# Substitutions in a nanobody designed against arsenate reductase

The target is arsenate reductase: MRKFYYLSSCDTCQKIMKTLDLPKDVELIDIKQTNIDAKTLDWLKEKVGSYEGMFSKRAMKFRSQGLHEMNLTEADYRKYMLEEYTFLKRPFVIYDEHVWIGNAKKEVESAREFFAKNK

The starting nanobody, numbered sequentially along its chain, is: EVQLVESGGGLVQPGGSLRLSCAASGFTFSDFDMYWVRQAPGKGLEWVATIDWKGIKIYYVDSVKGRFTISRDNAKKSLYLQMNSLRAEDTAVYYCARENVDGPDSDPDPFKNLYRGQGTLVTVSS

Backbone model:
Amino acid sequence: MRKFYYLSSCDTCQKIMKTLDLPKDVELIDIKQTNIDAKTLDWLKEKVGSYEGMFSKRAMKFRSQGLHEMNLTEADYRKYMLEEYTFLKRPFVIYDEHVWIGNAKKEVESAREFFAKNK
Amino acid sequence: EVQLVESGGGLVQPGGSLRLSCAASGFTFSDFDMYWVRQAPGKGLEWVATIDWKGIKIYYVDSVKGRFTISRDNAKKSLYLQMNSLRAEDTAVYYCARENVDGPDSDPDPFKNLYRGQGTLVTVSS
């Protein structure tokens, strides 16, 4: 599985895409057009260790839906991410068994180093 | 340059109605979720209403449900808030806001990264 989940209206995602210089066989998926499916999200959870670790609490809809006042379970995080693309951290980078989630500097640098070595 | 210009505020009696408008420019309006937020005197920002880029997913803060209606016109690049049955506690500066699609994953404050206009004052008083 070789996929890059991003948001086309997000400048940060576009900059990361350029920084990574992804191989041509990586499928680019705009989450605004096609949200992540349950099979892919569940596979990522096994790699990452939690749904919460892939969930963006900074989205305004986290507040709009009242979730900021709830004690969410892993099942809740999964449900909401499948219903609303703004709850995904961005980007998701999948290359075979390797996974990078979000825009943290260390995460992006780890992905960049991987793709630079595998050219 | 992202620009949002709110209008339609004013002084109104309790139980009255106002319609707020927001003119957007400098970005592709139809690509973004849009929000109304407000700031009462001496208080922080409060989220009021959400409408997604398709105009399908709509949410309201509980205190305004059944009284306020958010809408958008993508052809006119405009966002609206119809406010009915106004109460004194609705007194605030109302801001039109564009969705926050950028920023670090570690930033917990959704209000810091919103693009918003200068606001329009709504005063609900006898």

The structures and the effects of each sequence change are all inferred from computed predictions, not measured.

1. The first design changes phenylalanine 32 to leucine in CDR1 and tyrosine 59 to lysine in CDR2. With these substitutions, the target is predicted to find it a looser partner than the starting nanobody, which is our reference, the best design so far. Phe32 rests against target Ser9, while Tyr59 lies against target Ser64 and Gln65 and hydrogen bonds to the latter. Leu32 and Lys59 only graze the target. Binder Trp47 and Thr50 also lose their hydrogen bonds to Ser64, and Thr50 comes away from target Lys61. One or both aromatic rings may therefore help to seat their neighbours.

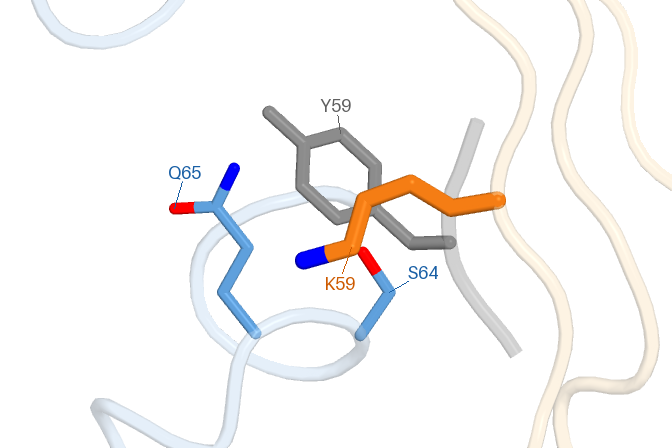
Tyrosine 59 to lysine beside target Ser64 and Gln65, with the old side chain gray, the new one orange and the target's residues blue. Throughout, dashed lines are the polar contacts of just the one model drawn; the text follows the consensus of the predictions, so the two can differ.

2. Glycine 103 to tyrosine and proline 104 to aspartate, both in CDR3, versus the reference: predicted binding is about a tie. Tyr103 keeps the backbone hydrogen bond that glycine makes to target Asn103. Its side chain also settles against target Ser56, Arg58 and Arg90 and hydrogen bonds to Ser56. Asp104, however, gives up the backbone hydrogen bond from Pro104 to Arg58. A gain may be cancelling a loss, although the pair cannot establish this. The reference stays.

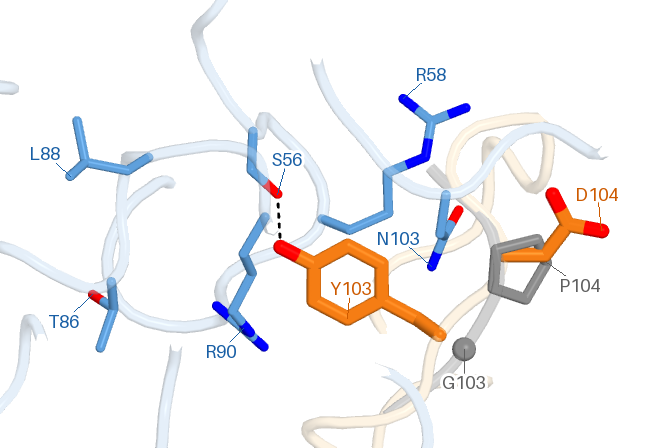
Glycine 103 to tyrosine and proline 104 to aspartate, among target residues including Ser56, Arg58, Arg90 and Asn103.

3. With valine 101 to threonine in CDR3, the binder is expected to bind about as tightly as the reference. Threonine has nearly the same branched shape as valine, and it preserves both the contacts with target Leu7 and Cys10 and the backbone hydrogen bond to target Arg90. Its hydroxyl adds a hydrogen bond to the backbone of target Ser9, which may only repay the cost of taking that group out of water. Valine is retained.

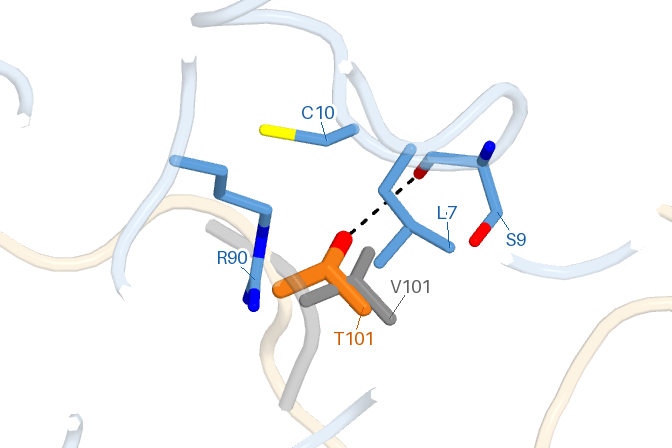
Valine 101 to threonine, with target Leu7, Ser9, Cys10 and Arg90.

4. In terms of predicted binding, glycine 103 to glutamate is a step backward from the reference. The backbone at this position now hydrogen bonds to target Arg58 instead of target Asn103. Although binder Glu99 gains contact with target Met60, binder Asp102 loses a hydrogen bond to target Thr12, and binder Asp105 loses its contact with target Lys89 and its bond to the Asn103 backbone. Another acid in this aspartate-rich loop appears to unsettle its neighbours.

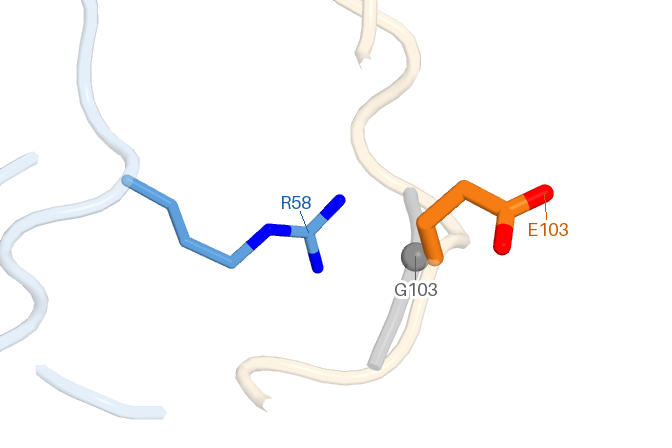
Glycine 103 to glutamate, next to target Arg58.

5. If aspartate 102 to glycine and proline 104 to alanine are engineered into CDR3, the target is expected to find the binder a looser partner. Asp102 lies against target Cys10 and Asp11, hydrogen bonding to the backbone of Asp11 and to both backbone and side chain of target Thr12. Gly102 manages only a backbone bond to Thr12. Ala104 loses the bond to target Arg58, though binder Val101 picks one up. Removing the like-charge pairing with Asp11 does not seem to make up for the lost bonds and a more flexible loop.

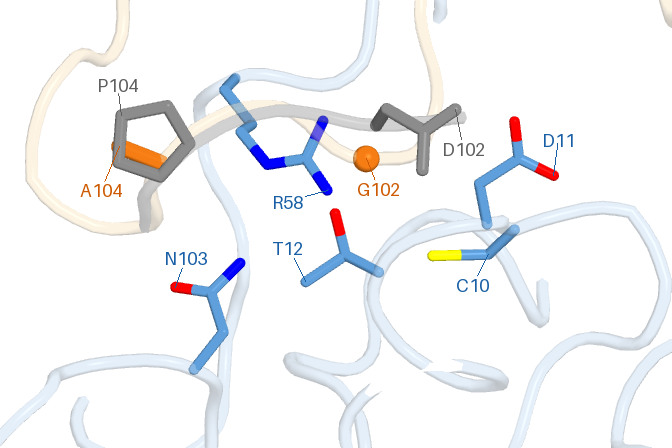
Aspartate 102 to glycine and proline 104 to alanine, with target Cys10, Asp11, Thr12, Arg58 and Asn103.

6. Proline 104 to glycine and aspartate 105 to serine versus the reference: the predicted advantage goes to the reference. Pro104 makes a backbone hydrogen bond to target Arg58, while Asp105 sits against target Lys89 and hydrogen bonds with target Asn103. Both smaller replacements merely brush Arg58 and Asn103. This part of CDR3 plausibly benefits from proline's stiffness and from an acid near basic target residues, but the two effects cannot be separated here.

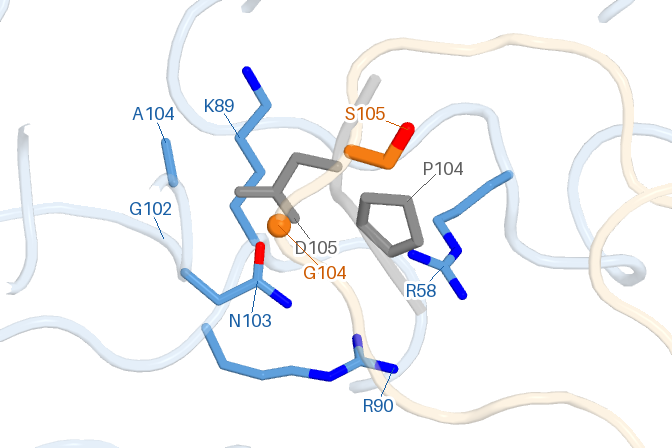
Proline 104 to glycine and aspartate 105 to serine, among target residues including Arg58, Lys89 and Asn103.

7. With tryptophan 53 to leucine in CDR2 and valine 101 to isoleucine in CDR3, the binder is expected to bind roughly as tightly as before. Leu53 hardly reaches target Lys32 and Tyr85, on which the larger tryptophan rests. Ile101 trades target Leu7 for Ser9, keeping its contact with Cys10 and its backbone bond to Arg90. Binder Asp105 gains contact with target Asn103, but binder Phe32 leaves Ser9, and hydrogen bonds from binder Asp31 to Lys32 and from binder Asp102 to target Thr12 disappear. The contacts do not explain why these losses cost so little. Neither substitution is kept.

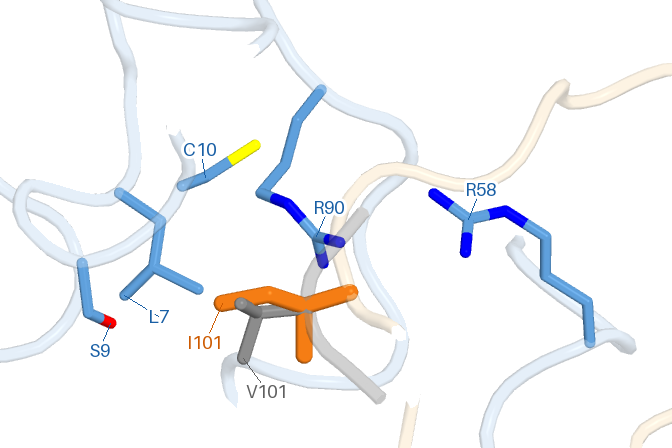
Valine 101 to isoleucine, with target Leu7, Ser9, Cys10, Arg58 and Arg90.

8. For modelled binding, proline 110 to aspartate in CDR3 is a step down from the reference. Pro110 lies against target Met60, and Asp110 exchanges that contact for a salt bridge with target Arg63. Exposed salt bridges often contribute little, because water already solvates both charges well. The proline's nonpolar contact, perhaps together with its restraint on the backbone, appears to be worth more.

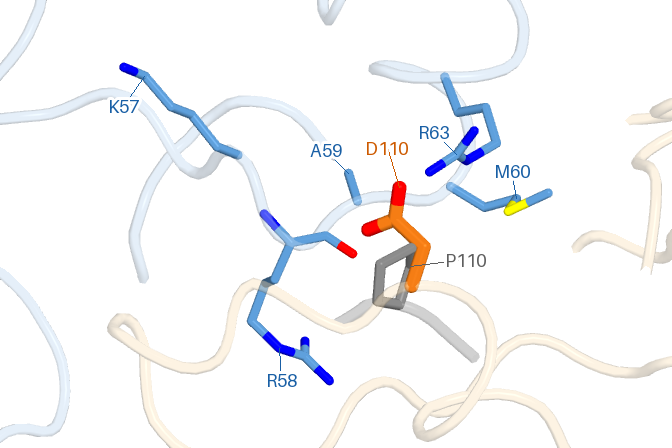
Proline 110 to aspartate, near target residues including Met60 and Arg63.

9. If threonine 50 to tryptophan in CDR2 and aspartate 102 to histidine in CDR3 are introduced, the target is predicted to find the binder a far looser partner. In the reference, Thr50 touches target Lys61 and hydrogen bonds to target Ser64, while Asp102 bonds to target Asp11 and Thr12. The variant cannot be placed reliably on the target, so its contacts are unknown. Crowding by tryptophan and loss of the aspartate's bonds are both possible causes.

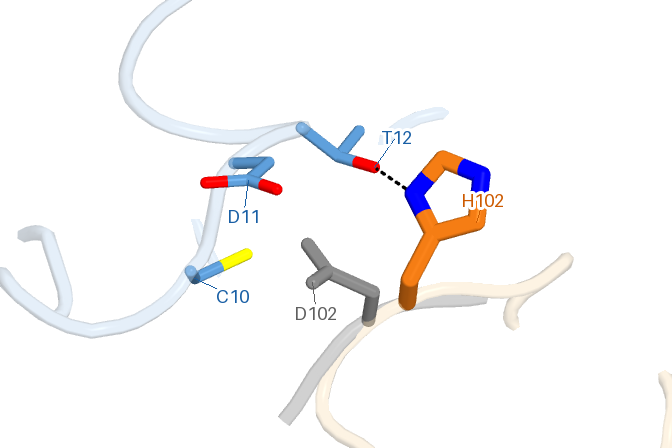
Aspartate 102 to histidine, with target Cys10, Asp11 and Thr12.

10. Lysine 57 to asparagine in CDR2 versus the reference: computed binding favors the reference. Binder Lys57 forms a salt bridge with target Glu84 and a hydrogen bond to the backbone of target Glu83. The shorter, neutral asparagine finds no lasting contact, and binder Pro104 also loses its bond to target Arg58. This acidic patch probably calls for both the reach and the positive charge of lysine.

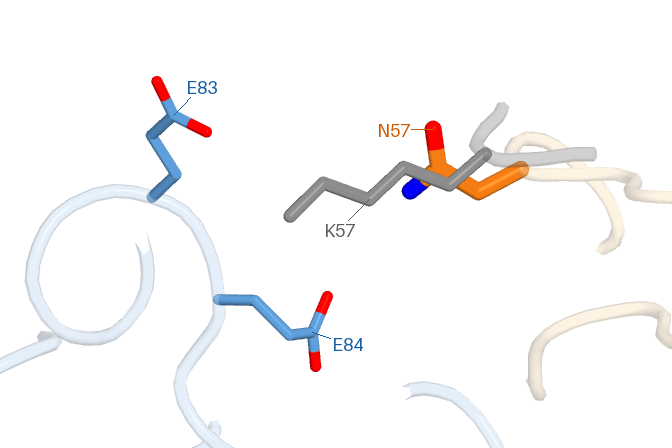
Binder lysine 57 to asparagine, beside target Glu83 and Glu84.

11. With tyrosine 35 to phenylalanine in CDR1 and leucine 114 to serine in CDR3, the binder is expected to bind more tightly. Both original residues touch target Met60. Phe35 still does, whereas Ser114 has no persistent contact with the target. Elsewhere, binder Pro108 comes to rest on target Lys57. Removing a hydroxyl may suit the nonpolar methionine, or serine may let CDR3 settle differently, but neither substitution can be credited alone. Both are carried forward in the new reference.

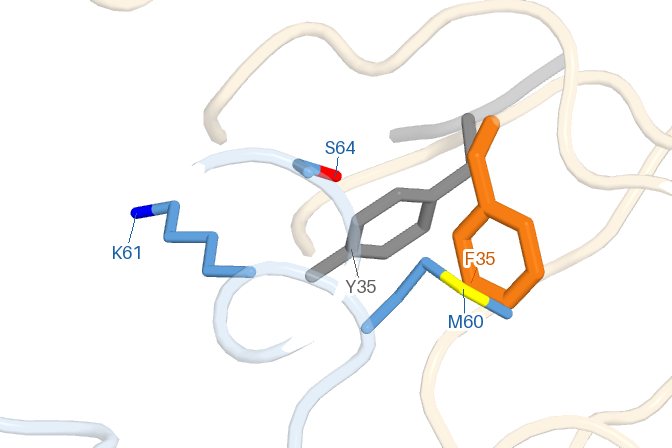
Tyrosine 35 to phenylalanine, with target Met60, Lys61 and Ser64.

12. In terms of predicted binding, proline 108 to isoleucine in CDR3 is an improvement over that reference. Like proline, isoleucine lies against target Lys57, whose long side chain offers some hydrocarbon surface. Binder Asp107 gains a backbone hydrogen bond to target Arg58 as binder Gly103 loses one, and binder Asp102 gives up its contact with target Cys10 and a bond to target Thr12. Freeing the backbone from proline may improve the loop's fit, though the contacts alone do not account for the gain. Ile108 joins Phe35 and Ser114 in the reference.

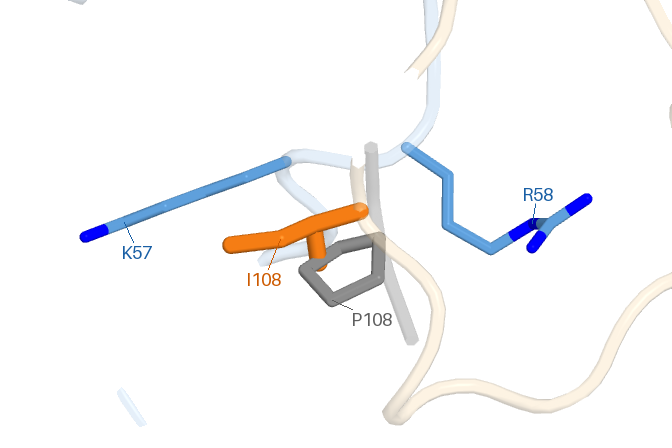
Proline 108 to isoleucine, beside target Lys57 and Arg58.

13. If glutamate 99 to aspartate is built into CDR3, the target is expected to find the binder an essentially unchanged partner. Either acid touches target Ala59 and hydrogen bonds to the backbone of target Met60, so the site seems to accept both lengths. Binder Asp33 and Pro110 gain contact with target Lys61 and Arg63 respectively, while binder Trp53 loses a hydrogen bond to target Tyr85. Glutamate stays.

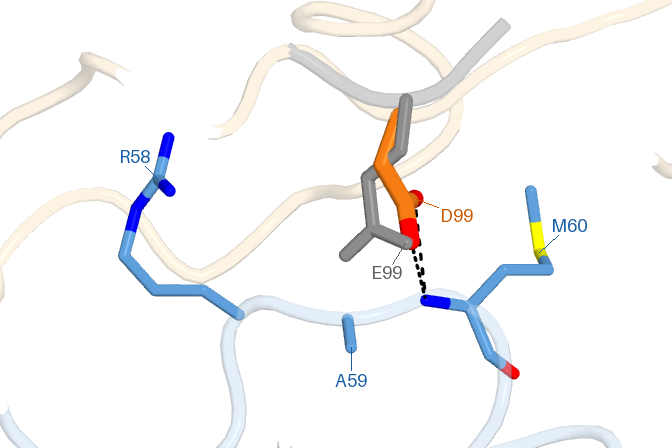
Glutamate 99 to aspartate, with target Arg58, Ala59 and Met60.

14. Glycine 103 to leucine versus the reference: the reference has the predicted advantage. Leu103 keeps the backbone bond to target Asn103 and adds one to target Arg58. Binder Asp102 regains its bond to target Thr12, and binder Asp109 and Pro110 engage target Arg63. Against this, binder Asp31 loses its salt bridge with target Lys32, and binder Trp47 and Glu99 lose contact with target Met60 and Ala59 respectively. Leucine may shift how the whole binder sits. Bulk alone is an unlikely explanation, since tyrosine is tolerated here in design 2, albeit alongside another substitution.

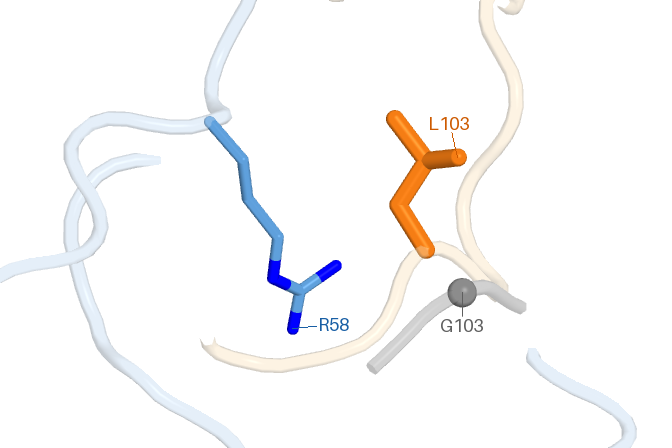
Glycine 103 to leucine, next to target Arg58.

15. With proline 104 to aspartate and proline 110 to glutamate, the binder is expected to bind far less tightly. Asp104 again loses the backbone bond to target Arg58. Glu110 stays against target Met60 and adds a salt bridge with target Arg63. Binder Asp102 and Asp105 gain contact with target Cys10 and Gly102 respectively, but binder Glu99 lets go of target Ala59 and Met60, and the salt bridge from binder Asp31 to target Lys32 breaks. Replacing both prolines with acids may distort an already negative loop.

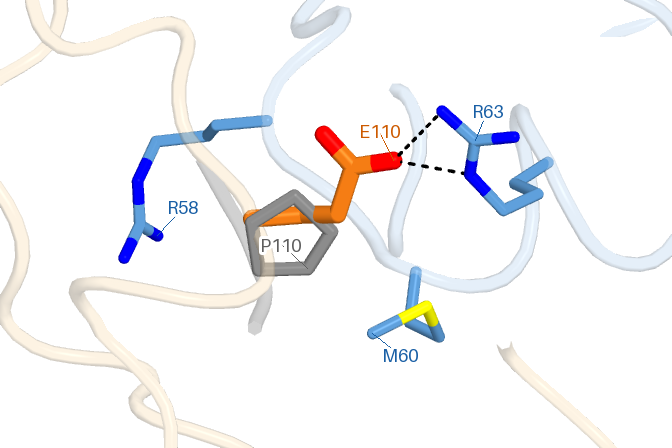
Proline 110 to glutamate, with target Arg58, Met60 and Arg63.

16. In terms of computed binding, valine 101 to serine with phenylalanine 111 to isoleucine, both in CDR3, is a large step backward. Ser101 still touches target Cys10 and adds a bond to the backbone of target Ser9, but loses valine's contact with target Leu7 and its backbone bond to target Arg90. Ile111 reaches target Met60 only, whereas phenylalanine also covers target Arg63. Binder Asp107 loses its bond to target Arg58, though binder Pro110 gains contact with target Ala59. The smaller side chains probably fill their sites less well, but their shares of the loss are unknown.

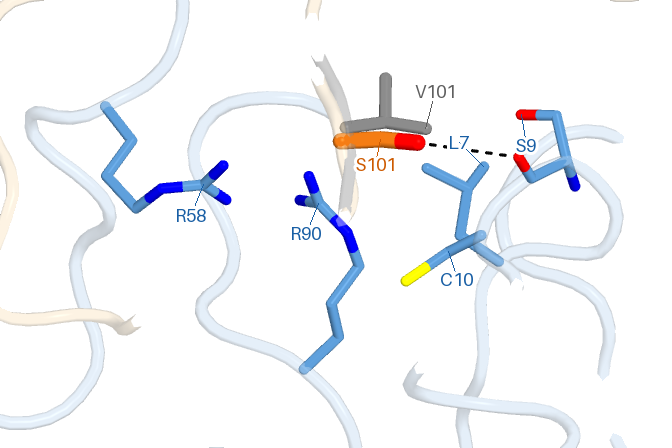
Valine 101 to serine, with target Leu7, Ser9, Cys10, Arg58 and Arg90.

The best design overall is design 12, which carries tyrosine 35 to phenylalanine, proline 108 to isoleucine and leucine 114 to serine. It is predicted to bind far better than the starting nanobody, and its interface is modelled with confidence.

Its sequence is: EVQLVESGGGLVQPGGSLRLSCAASGFTFSDFDMFWVRQAPGKGLEWVATIDWKGIKIYYVDSVKGRFTISRDNAKKSLYLQMNSLRAEDTAVYYCARENVDGPDSDIDPFKNSYRGQGTLVTVSS

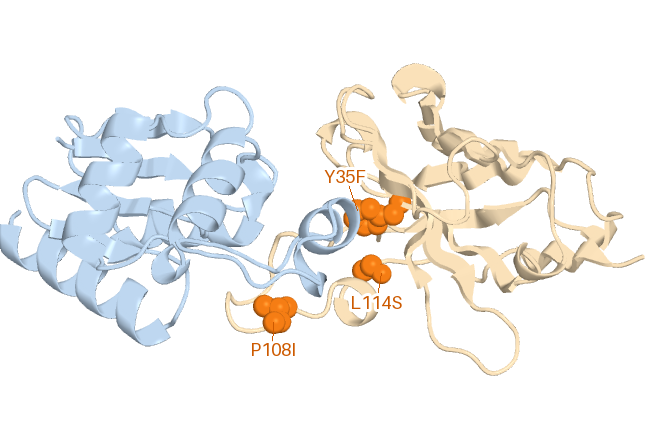
The whole final complex, with the target pale blue, the binder pale orange and the side chains that differ from the start as orange spheres.

Against this target, the predictions favor a binder that surrounds target Met60 with nonpolar side chains: Phe35, framework Trp47, Pro110 and Phe111. The benefit of Phe35 is seen only together with Ser114, while isoleucine at 108, against target Lys57, is favored over proline in its own right. Around this patch, the favored binder matches charges, with its Lys57 at target Glu84, its Asp31 at target Lys32 and its Asp33 at target Lys61. It also keeps aromatic Phe32 by target Ser9, and small, polar Thr50 and aromatic Tyr59 along the target surface at Ser64 and Gln65.

In CDR3, the predictions favor preserving a network of hydrogen bonds, many involving backbone. That means an acid of either length at 99, a branched residue such as valine or threonine at 101, aspartates at 102 and 105, glycine at 103 and proline at 104, although the evidence for 102, 104 and 105 comes only from paired substitutions. They disfavor asparagine at binder position 57, glutamate or leucine at 103, and shrinking 101 and 111 together. They also argue against trading Pro110 for an acid, even one that forms a new salt bridge.